# Mutating a minibinder against a Methylobacterium phasin domain-containing protein

The target was a phasin domain-containing protein from Methylobacterium.

Target sequence: MTFQPFDKIPAFDKIPAFDKSGFDSAMKSVSLVARTNQTVGTEMADFTKQSFEHGTATMKKLSEAKTPQSAMEIQAEFMKASYERMVAQAKLVGGLYAELAKEIGKPLEGLTKIKLPATN

Starting binder: SFFEPLYPFVALPLRGERILRSLLRFLRRAGGGKSPEAREVIRELERAIRSNRRALRIIAEVLA

Predicted structure:
């Protein structure tokens, strides 16, 4: 149990009178969080699996290398490909969270009227 | 060492599952069965939790 602020609302059933518009906005925000985390989880599992397979294949190539030059080339190719895959994954996941943050701002405005600062 | 750069990305599904379970517990306690919108979101949370658990199993098997 690690997200404790939500664990401190056992008496919430005594505060049911939320505005329906604010309730609908909260439900949309929770739905977006669920979908985004599901997608990120799937992407990270796929990335981890692919990275392991890539590393394992590279270790096999290294064990079969006949010369120091060949081993160095294999290692350099692995490092370049790994870097490119890491950058691509960071962009993908970062984009998913950036989109979530943008979309959450819209529904949460219905939860609190003080959420609306100056228009700038 | 081939796999050390992966560790920061592995933590994301763990954080995600904790958040989803907290939200699910909150909605269930808040009487989420009374609203069609809340019931649908509860189902989405349940699906997302199952999906994240599957992802975590895959990650654990790969890194074991």
């Amino acid at each position: 149990m690690t997200f404790q602020p939500f664990d401190k609302i056992p008496a919430f059933d005594k505060i049911p009178a939320f505005d329906k518009s604010g309730f609908d906005s909260a439900m949309k925000s929770v739905s977006l969080v669920a979908r985004t985390n599901q997608t990120v989880g799937t992407e990270m599992a796929d990335f981890t699996k692919q990275s392991f397979e890539h590393g394992t294949a590279t270790m096999k190539k290294l064990s079969e290398a006949k010369t120091p030059q060949s081993a160095m080339e294999i290692q350099a190719e692995f490092m370049k490909a790994s870097y490119e895959r890491m950058v691509a994954q960071a962009k993908l996941v970062g984009g998913l969270y950036a989109e979530l943050a943008k979309e959450i701002g819209k529904p949460l405005e219905g939860l609190t009227k003080i959420k609306l600062p100056a228009t700038n | 060492s081939f796999f050390e750069p992966l560790y920061p990305f592995v933590a994301l599904p763990l954080r995600g599952e904790r958040i989803l379970r907290s939200l699910l517990r909150f909605l269930r306690r808040a009487g989420g069965g009374k609203s069609p919108e809340a019931r649908e979101v509860i189902r989405e949370l349940e699906r997302a939790i199952r999906s994240n658990r599957r992802a975590l199993r895959i990650i654990a098997e790969v890194l074991a």

All structures here were modeled, and every effect on binding is a prediction from them, not a measurement.

## Trial 1: p.Phe26Tyr

The p.Phe26Tyr mutation was predicted to be roughly neutral. Phe26, in the binder's first helix, had rested against target Ile9 and Phe12, whereas the more polar tyrosine found no steady partner. Binder Glu37 also lost its salt bridge to target Lys20, while binder Phe9 reached target Gln89. These changes apparently mattered little or offset each other, and the starting binder remained the working design.

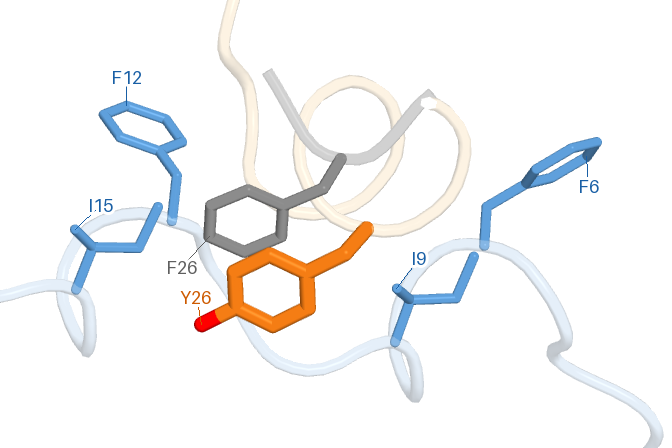
The p.Phe26Tyr site (old side chain gray, new one orange) with target Phe6, Ile9, Phe12 and Ile15 in blue. Each close-up shows one of several predicted models, with close polar atoms joined by dashes; the text goes by what most predictions agree on, which may be fewer bonds.

## Trial 2: p.Leu23Met

Predicted affinity decreased with p.Leu23Met. Binder Leu23, in the first helix, had filled a hydrophobic patch formed by target Phe6, Val30 and Val33. Methionine is also nonpolar, but longer and more flexible, and may have fitted less well in these surroundings. The variant could not be placed reliably, so the mutation was dropped.

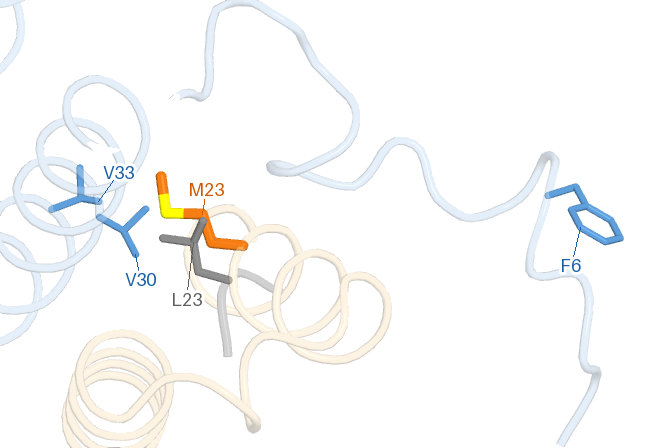
The p.Leu23Met site with target Phe6, Val30 and Val33.

## Trial 3: p.Phe3Met/p.Leu6Asn

The pair p.Phe3Met/p.Leu6Asn was predicted to impair binding. Phe3, in the binder's N-terminal loop, had lain against target Phe52, and binder Leu6 against target Phe47 and Ser51. Removing an aromatic ring and putting a polar amide beside a phenylalanine could each be costly. With no dependable model of the complex, their effects could not be separated, and neither was kept.

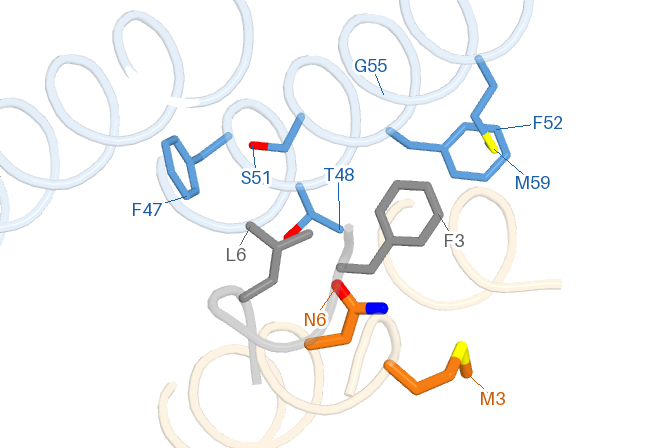
The p.Phe3Met/p.Leu6Asn variant laid onto the earlier design's pose, with target Phe47, Thr48, Ser51, Phe52, Gly55 and Met59.

## Trial 4: p.Ala48Leu

A large predicted loss followed p.Ala48Leu. Ala48, in the binder's second helix, had sat directly against target Ala34. Facing alanines let helices approach closely, so leucine probably had no room, although the variant's placement was too uncertain to show a clash. Alanine stayed.

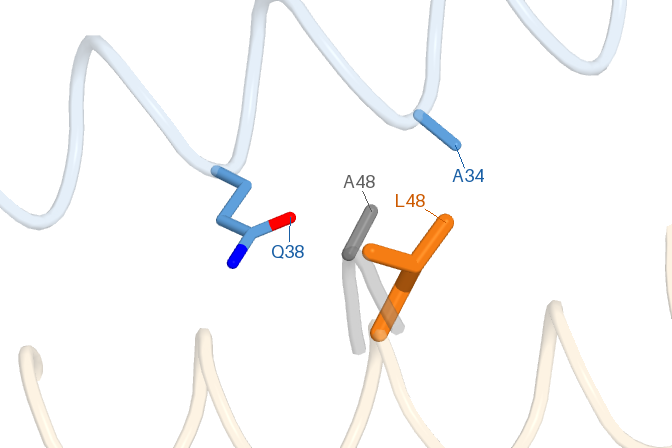
The p.Ala48Leu site with target Ala34 and Gln38.

## Trial 5: p.Leu12Ile

Predicted binding was improved by p.Leu12Ile, which became the working design. In the binder's first helix, Leu12 had nestled against target Val40 and Met44, while isoleucine only grazed target Val40, Val93 and Tyr97. Binder Pro13 lost target Gly41, and the salt bridge from binder Glu37 to target Lys20 disappeared. The β-branched shape may have suited this hydrophobic spot, but the contacts did not explain the result.

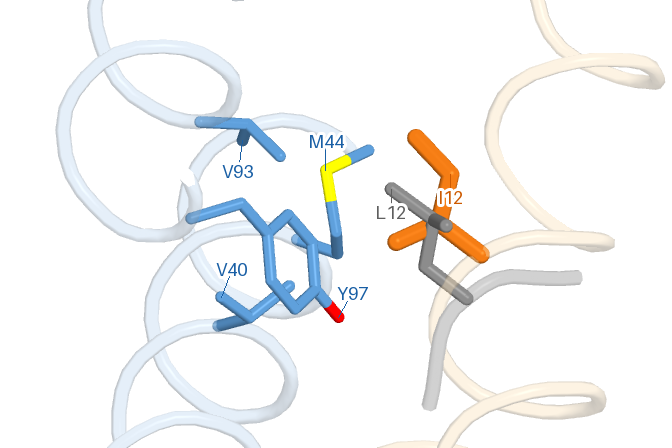
The p.Leu12Ile site with target Val40, Met44, Val93 and Tyr97.

## Trial 6: p.Leu6Ala/p.Arg25Leu/p.Val62Phe

Combining p.Leu6Ala/p.Arg25Leu/p.Val62Phe sharply reduced predicted affinity. Binder Arg25 had no steady target partner, but Leu6 had covered target Phe47 and Ser51, and Val62, near the end of the second helix, had met target Thr48, Lys49 and Phe52. Alanine may have left a gap while phenylalanine crowded its site. No trustworthy binding mode emerged, and the set was discarded.

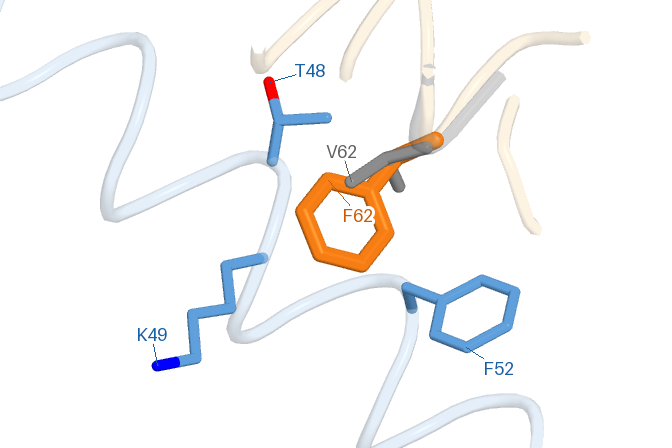
The p.Val62Phe site with target Thr48, Lys49 and Phe52.

## Trial 7: p.Glu44Ala/p.Ser51Gly

The mutations p.Glu44Ala/p.Ser51Gly were predicted to be strongly deleterious. On the binder's second helix, Glu44 had formed a hydrogen bond with target Ser31 and a salt bridge with target Arg35, while binder Ser51 touched target Gln38. Alanine cannot supply those polar bonds, and glycine tends to loosen a helix. Either could explain why the binder found no clear position, and both were rejected.

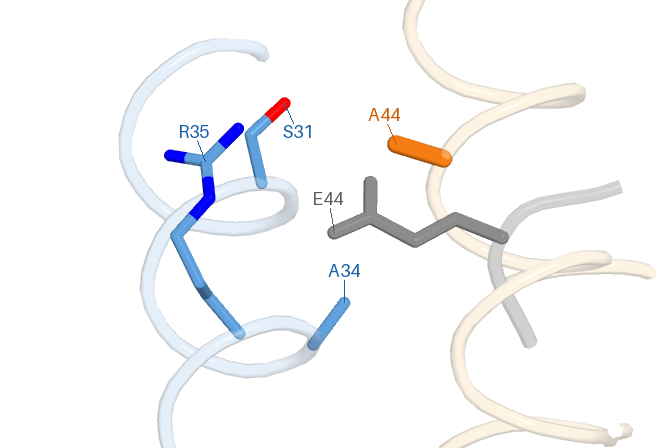
The p.Glu44Ala site with target Ser31, Ala34 and Arg35.

## Trial 8: p.Gly16Asp/p.Phe26Asp

With p.Gly16Asp/p.Phe26Asp, predicted binding was reduced. Binder Gly16 had only brushed target Asn37; aspartate pressed against Asn37 and hydrogen-bonded to target Tyr97. Binder Asp26, however, gave up phenylalanine's contacts with target Phe6, Ile9 and Phe12, a greasy patch poorly suited to a charge. Binder Leu20 and Leu23 also lost target Val33. The new hydrogen bond seemingly could not offset the lost packing, so the working design stood.

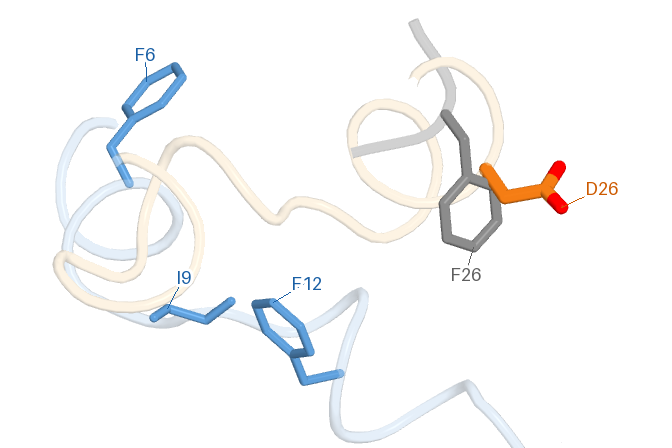
The p.Phe26Asp site with target Phe6, Ile9 and Phe12.

## Trial 9: p.Phe9Tyr/p.Asn52His/p.Leu63Glu

Predicted affinity fell steeply with p.Phe9Tyr/p.Asn52His/p.Leu63Glu. Binder Phe9 had been lodged among target Met44, Phe47 and Met86, where a hydroxyl might lack a partner. On the binder's second helix, Asn52 had skimmed target Asn37, Gln38 and Gly41, and Leu63 had leaned on target Thr48. Histidine added bulk and glutamate added charge, but the model was too uncertain to single out a cause. None was retained.

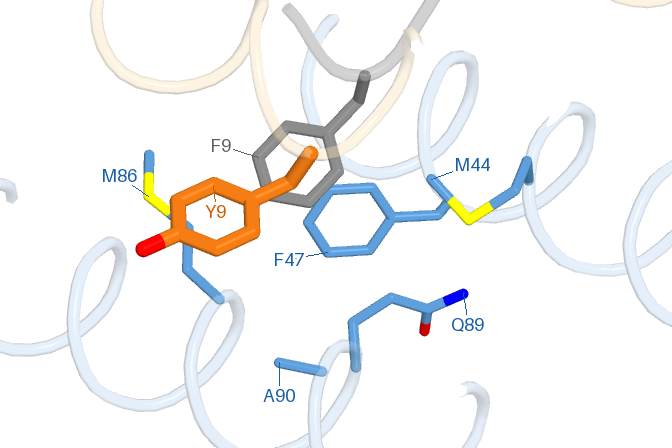
The p.Phe9Tyr site with target Met44, Phe47, Met86, Gln89 and Ala90.

## Trial 10: p.Phe9Ser/p.Glu44Met

The pair p.Phe9Ser/p.Glu44Met gave a large predicted loss. Serine at binder position 9 is too small to fill the space among target Met44, Phe47 and Met86, and methionine cannot replace the carboxylate that bound target Ser31 and Arg35. A hydrophobic anchor and a polar one were probably lost together. The complex could not be modeled convincingly, and the pair was dropped.

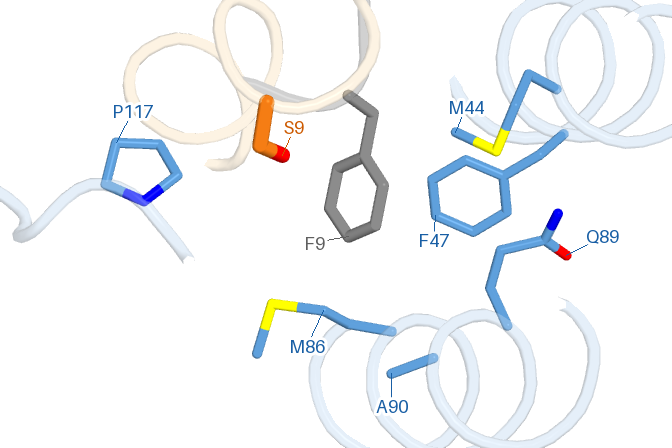
The p.Phe9Ser site with target Met44, Phe47, Met86, Gln89, Ala90 and Pro117.

## Trial 11: p.Phe3Trp/p.Glu44Leu

Introducing p.Phe3Trp/p.Glu44Leu was predicted to impair binding severely. Tryptophan enlarged the binder ring that had met target Phe52, while leucine removed the acid facing target Ser31 and Arg35. As with the other nonpolar replacements of Glu44, no reliable arrangement emerged, though each had come with another mutation. The working design was unchanged.

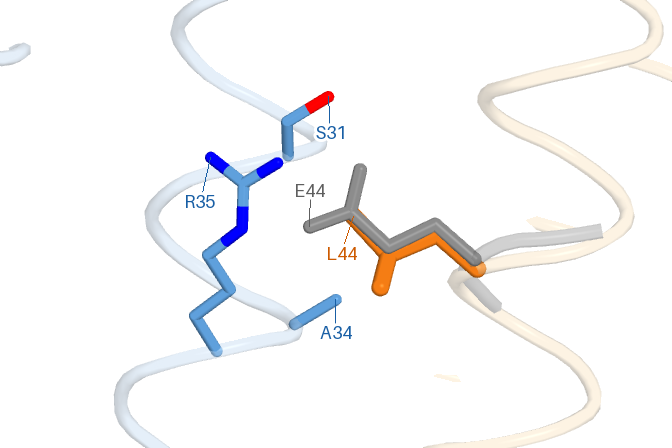
The p.Glu44Leu site with target Ser31, Ala34 and Arg35.

## Trial 12: p.Leu20Phe/p.Ala55Leu

Predicted binding was greatly reduced by p.Leu20Phe/p.Ala55Leu. Binder Leu20 had fitted against target Val33, Ala34 and Asn37, and binder Ala55 against target Gly41. A glycine lets the opposing helix come very close, so extra bulk there, or at position 20, may have pushed the chains apart. The variant's position was unresolved, and neither mutation was kept.

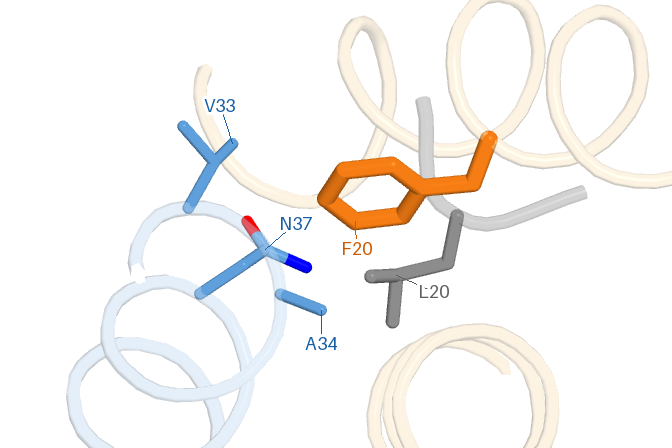
The p.Leu20Phe site with target Val33, Ala34 and Asn37.

## Trial 13: p.Ile12Leu/p.Leu27Gly/p.Ala55Pro

The set p.Ile12Leu/p.Leu27Gly/p.Ala55Pro was predicted to be highly deleterious. It reversed the earlier change at binder position 12, removed the side chain touching target Met27, and put proline opposite target Gly41. Glycine and proline both disfavor helices, so each binder helix may have suffered. No credible complex was obtained, and the set was rejected.

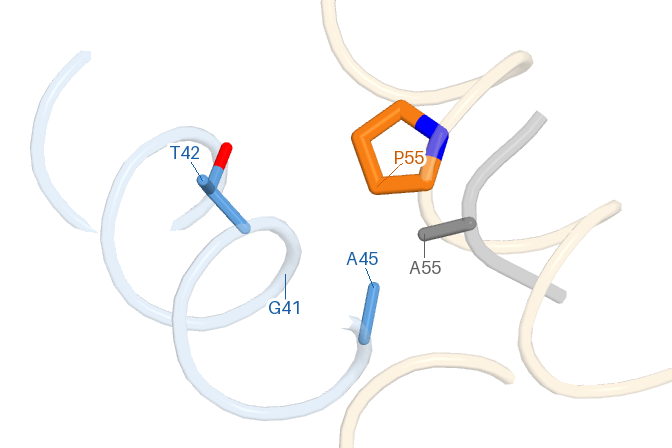
The p.Ala55Pro site with target Gly41, Thr42 and Ala45.

## Trial 14: p.Gly16Ala/p.Ala30Arg

Predicted affinity increased greatly with p.Gly16Ala/p.Ala30Arg, and both entered the working design. Binder Ala16 only brushed target Asn37, as glycine had, and Arg30 lost alanine's faint contact with target Ala11 and Phe12. Elsewhere, binder Phe2 gained target Leu62, Leu6 gained Thr48 and Leu45 gained Ala34, while binder Leu20 lost target Val33 and Ala34. Replacing glycine may have steadied the first helix, but direct contacts did not explain the change, and neither mutation was tried alone.

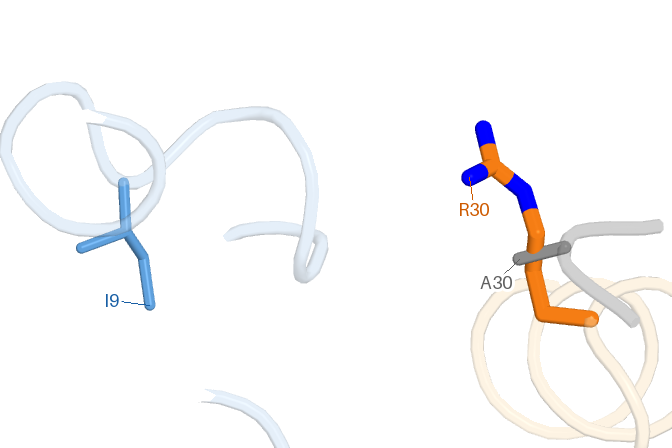
The p.Ala30Arg site with target Ile9.

## Trial 15: p.Leu23Met/p.Leu27Val/p.Gly31Asn

The combination p.Leu23Met/p.Leu27Val/p.Gly31Asn was predicted to improve binding and became the working design. Binder Met23 kept target Val30 and Val33 and added Phe12. Binder Val27 held on to target Met27, and Asn31 reached target Phe23, where glycine had made no steady contact. Binder Pro8, Ile12 and Arg15 also picked up target Met1, Pro5 and Phe6, respectively, suggesting a closer fit to the target's N-terminus. Since p.Leu23Met alone had been a predicted loss in trial 2, its effect probably depended on the surrounding residues.

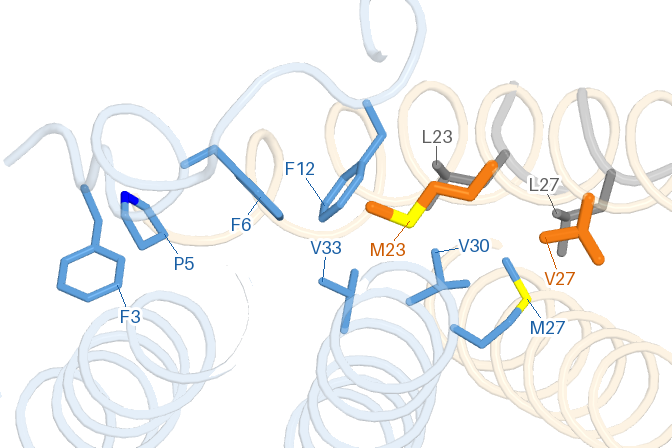
The p.Leu23Met and p.Leu27Val sites with target Phe3, Pro5, Phe6, Phe12, Met27, Val30 and Val33.

## Trial 16: p.Ile12Val/p.Ala38Gly

A large predicted loss came with p.Ile12Val/p.Ala38Gly. Binder Ile12 had been touching target Phe3, Pro5 and Phe6, and the shorter valine no longer reached Pro5. Binder Gly38 gave up alanine's light contact with target Phe23 and may have loosened the second helix, where Ala55 lost target Met44. These modest changes only partly accounted for so large an effect. Both mutations were dropped.

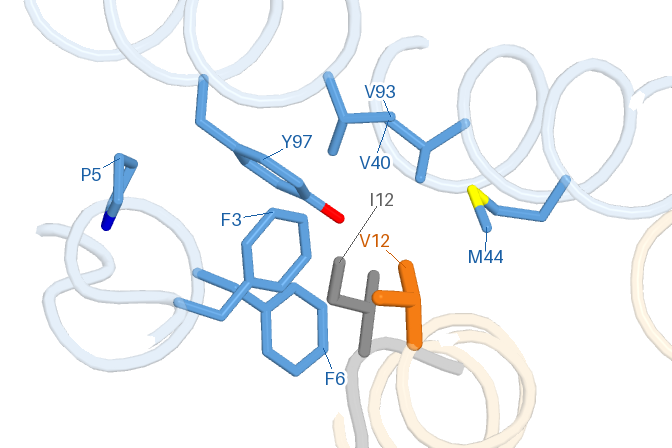
The p.Ile12Val site with target Phe3, Pro5, Phe6, Val40, Met44, Val93 and Tyr97.

## Trial 17: p.Phe26Tyr

On this working design, p.Phe26Tyr was predicted to impair binding severely. Binder Phe26 had lightly touched target Phe12, Ile15 and Met27, and tyrosine again found no steady partner. This time the binder shifted, with its Pro8 losing target Met1 and its Ile12 losing target Phe3 and Pro5. The hydroxyl tolerated in trial 1 may have been incompatible with the newer fit around the target's N-terminus. Phenylalanine stayed.

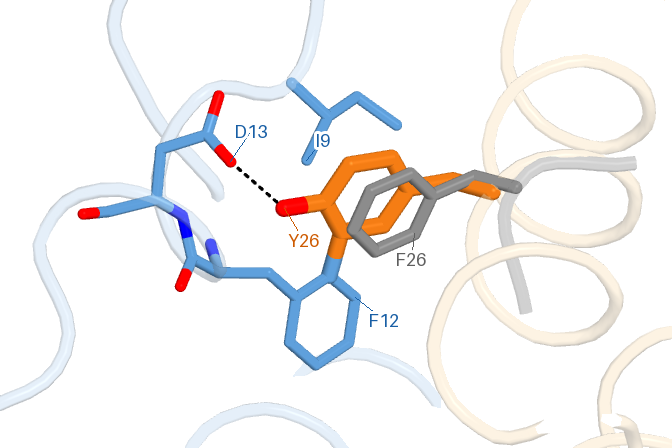
The p.Phe26Tyr site, with the old binder laid onto the new pose, beside target Ile9, Phe12 and Asp13.

## Trial 18: p.Ile19Leu

Predicted binding was essentially unchanged by p.Ile19Leu. Ile19, in the binder's first helix, had rested on target Phe6, whereas leucine just grazed target Val33. Binder Pro8 and Ile12 lost target Met1 and Pro5, respectively, so those particular contacts appeared dispensable. The position seemed to accept either aliphatic shape, and the working design kept isoleucine.

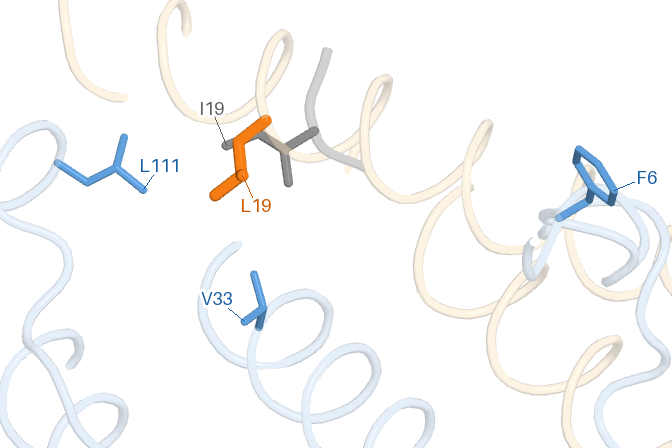
The p.Ile19Leu site with target Phe6, Val33 and Leu111.

## Trial 19: p.Pro5Met/p.Glu44Asp/p.Arg54Tyr

Predicted affinity decreased sharply with p.Pro5Met/p.Glu44Asp/p.Arg54Tyr, although the mutated sites looked favorable. Binder Met5 added target Tyr83 to proline's contact with Met86, and Asp44 preserved the bonds to target Ser31 and Arg35. Binder Tyr54 replaced arginine's likely repulsion from target Lys49 with a hydrogen bond and touched target Ala45, while binder Glu40 gained a salt bridge to target Arg35. However, binder Phe2 lost target Thr58, Met59 and Leu62. Removing the rigid proline may have dislodged this nearby anchor, though that was not tested alone. The set was discarded.

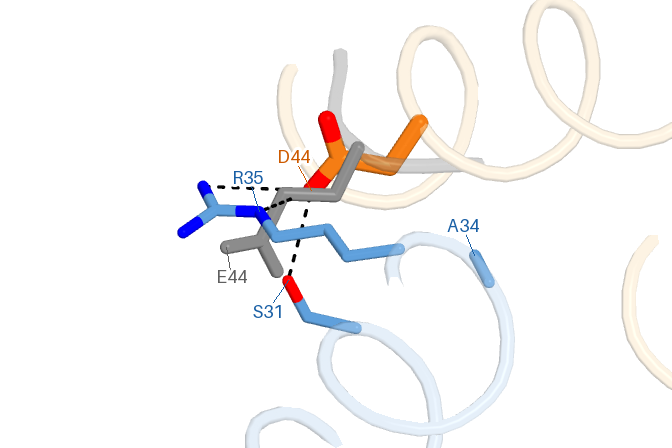
The p.Glu44Asp site with target Ser31, Ala34 and Arg35.

## The final design

The best design was that of trial 15, carrying p.Leu12Ile/p.Gly16Ala/p.Leu23Met/p.Leu27Val/p.Ala30Arg/p.Gly31Asn. Its interface was modeled with confidence, and its predicted binding was far better than the starting binder's.

Final binder: SFFEPLYPFVAIPLRAERILRSMLRFVRRRNGGKSPEAREVIRELERAIRSNRRALRIIAEVLA

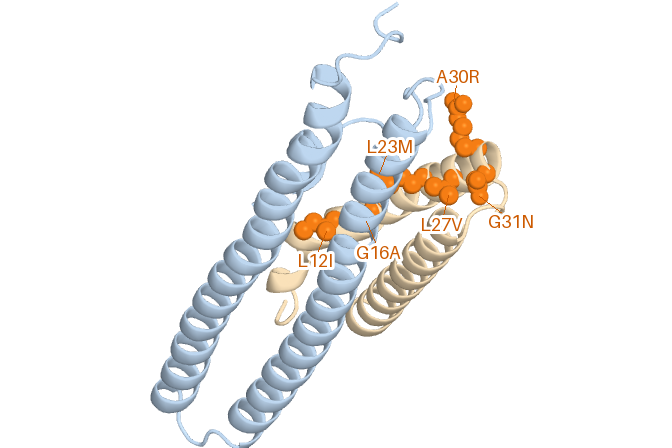
The whole final complex, with the target pale blue, the binder pale orange and side chains that differ from the start as orange spheres.

## What this target wants from a binder

The predictions favored a long, mostly hydrophobic interface. At one end, binder Phe2, Phe3, Leu6 and Phe9 supplied large nonpolar side chains to a surface including target Met44, Phe47, Phe52, Met59, Phe78 and Met86. Further along, binder Ile12, Ala16 and Ile19 met target Phe6, while Met23, Val27, Val41 and Leu45 covered the stretch from target Met27 to Ala34. Position 12 did best with isoleucine, and position 26 was safest as phenylalanine.

On the binder's second helix, the models favored small residues at 48 and 55, opposite target Ala34 and Gly41, and an acid at 44 for target Ser31 and Arg35. The evidence was most direct for Ala48, since the others were only changed in combinations.

The predictions argued against bulk at those close approaches, polar replacements for the hydrophobic anchors, and new glycines or prolines within the helices. Added hydrogen bonds did not rescue variants that lost hydrophobic packing, and positions 23 and 26 showed that a mutation's predicted effect can change as the rest of the binder does.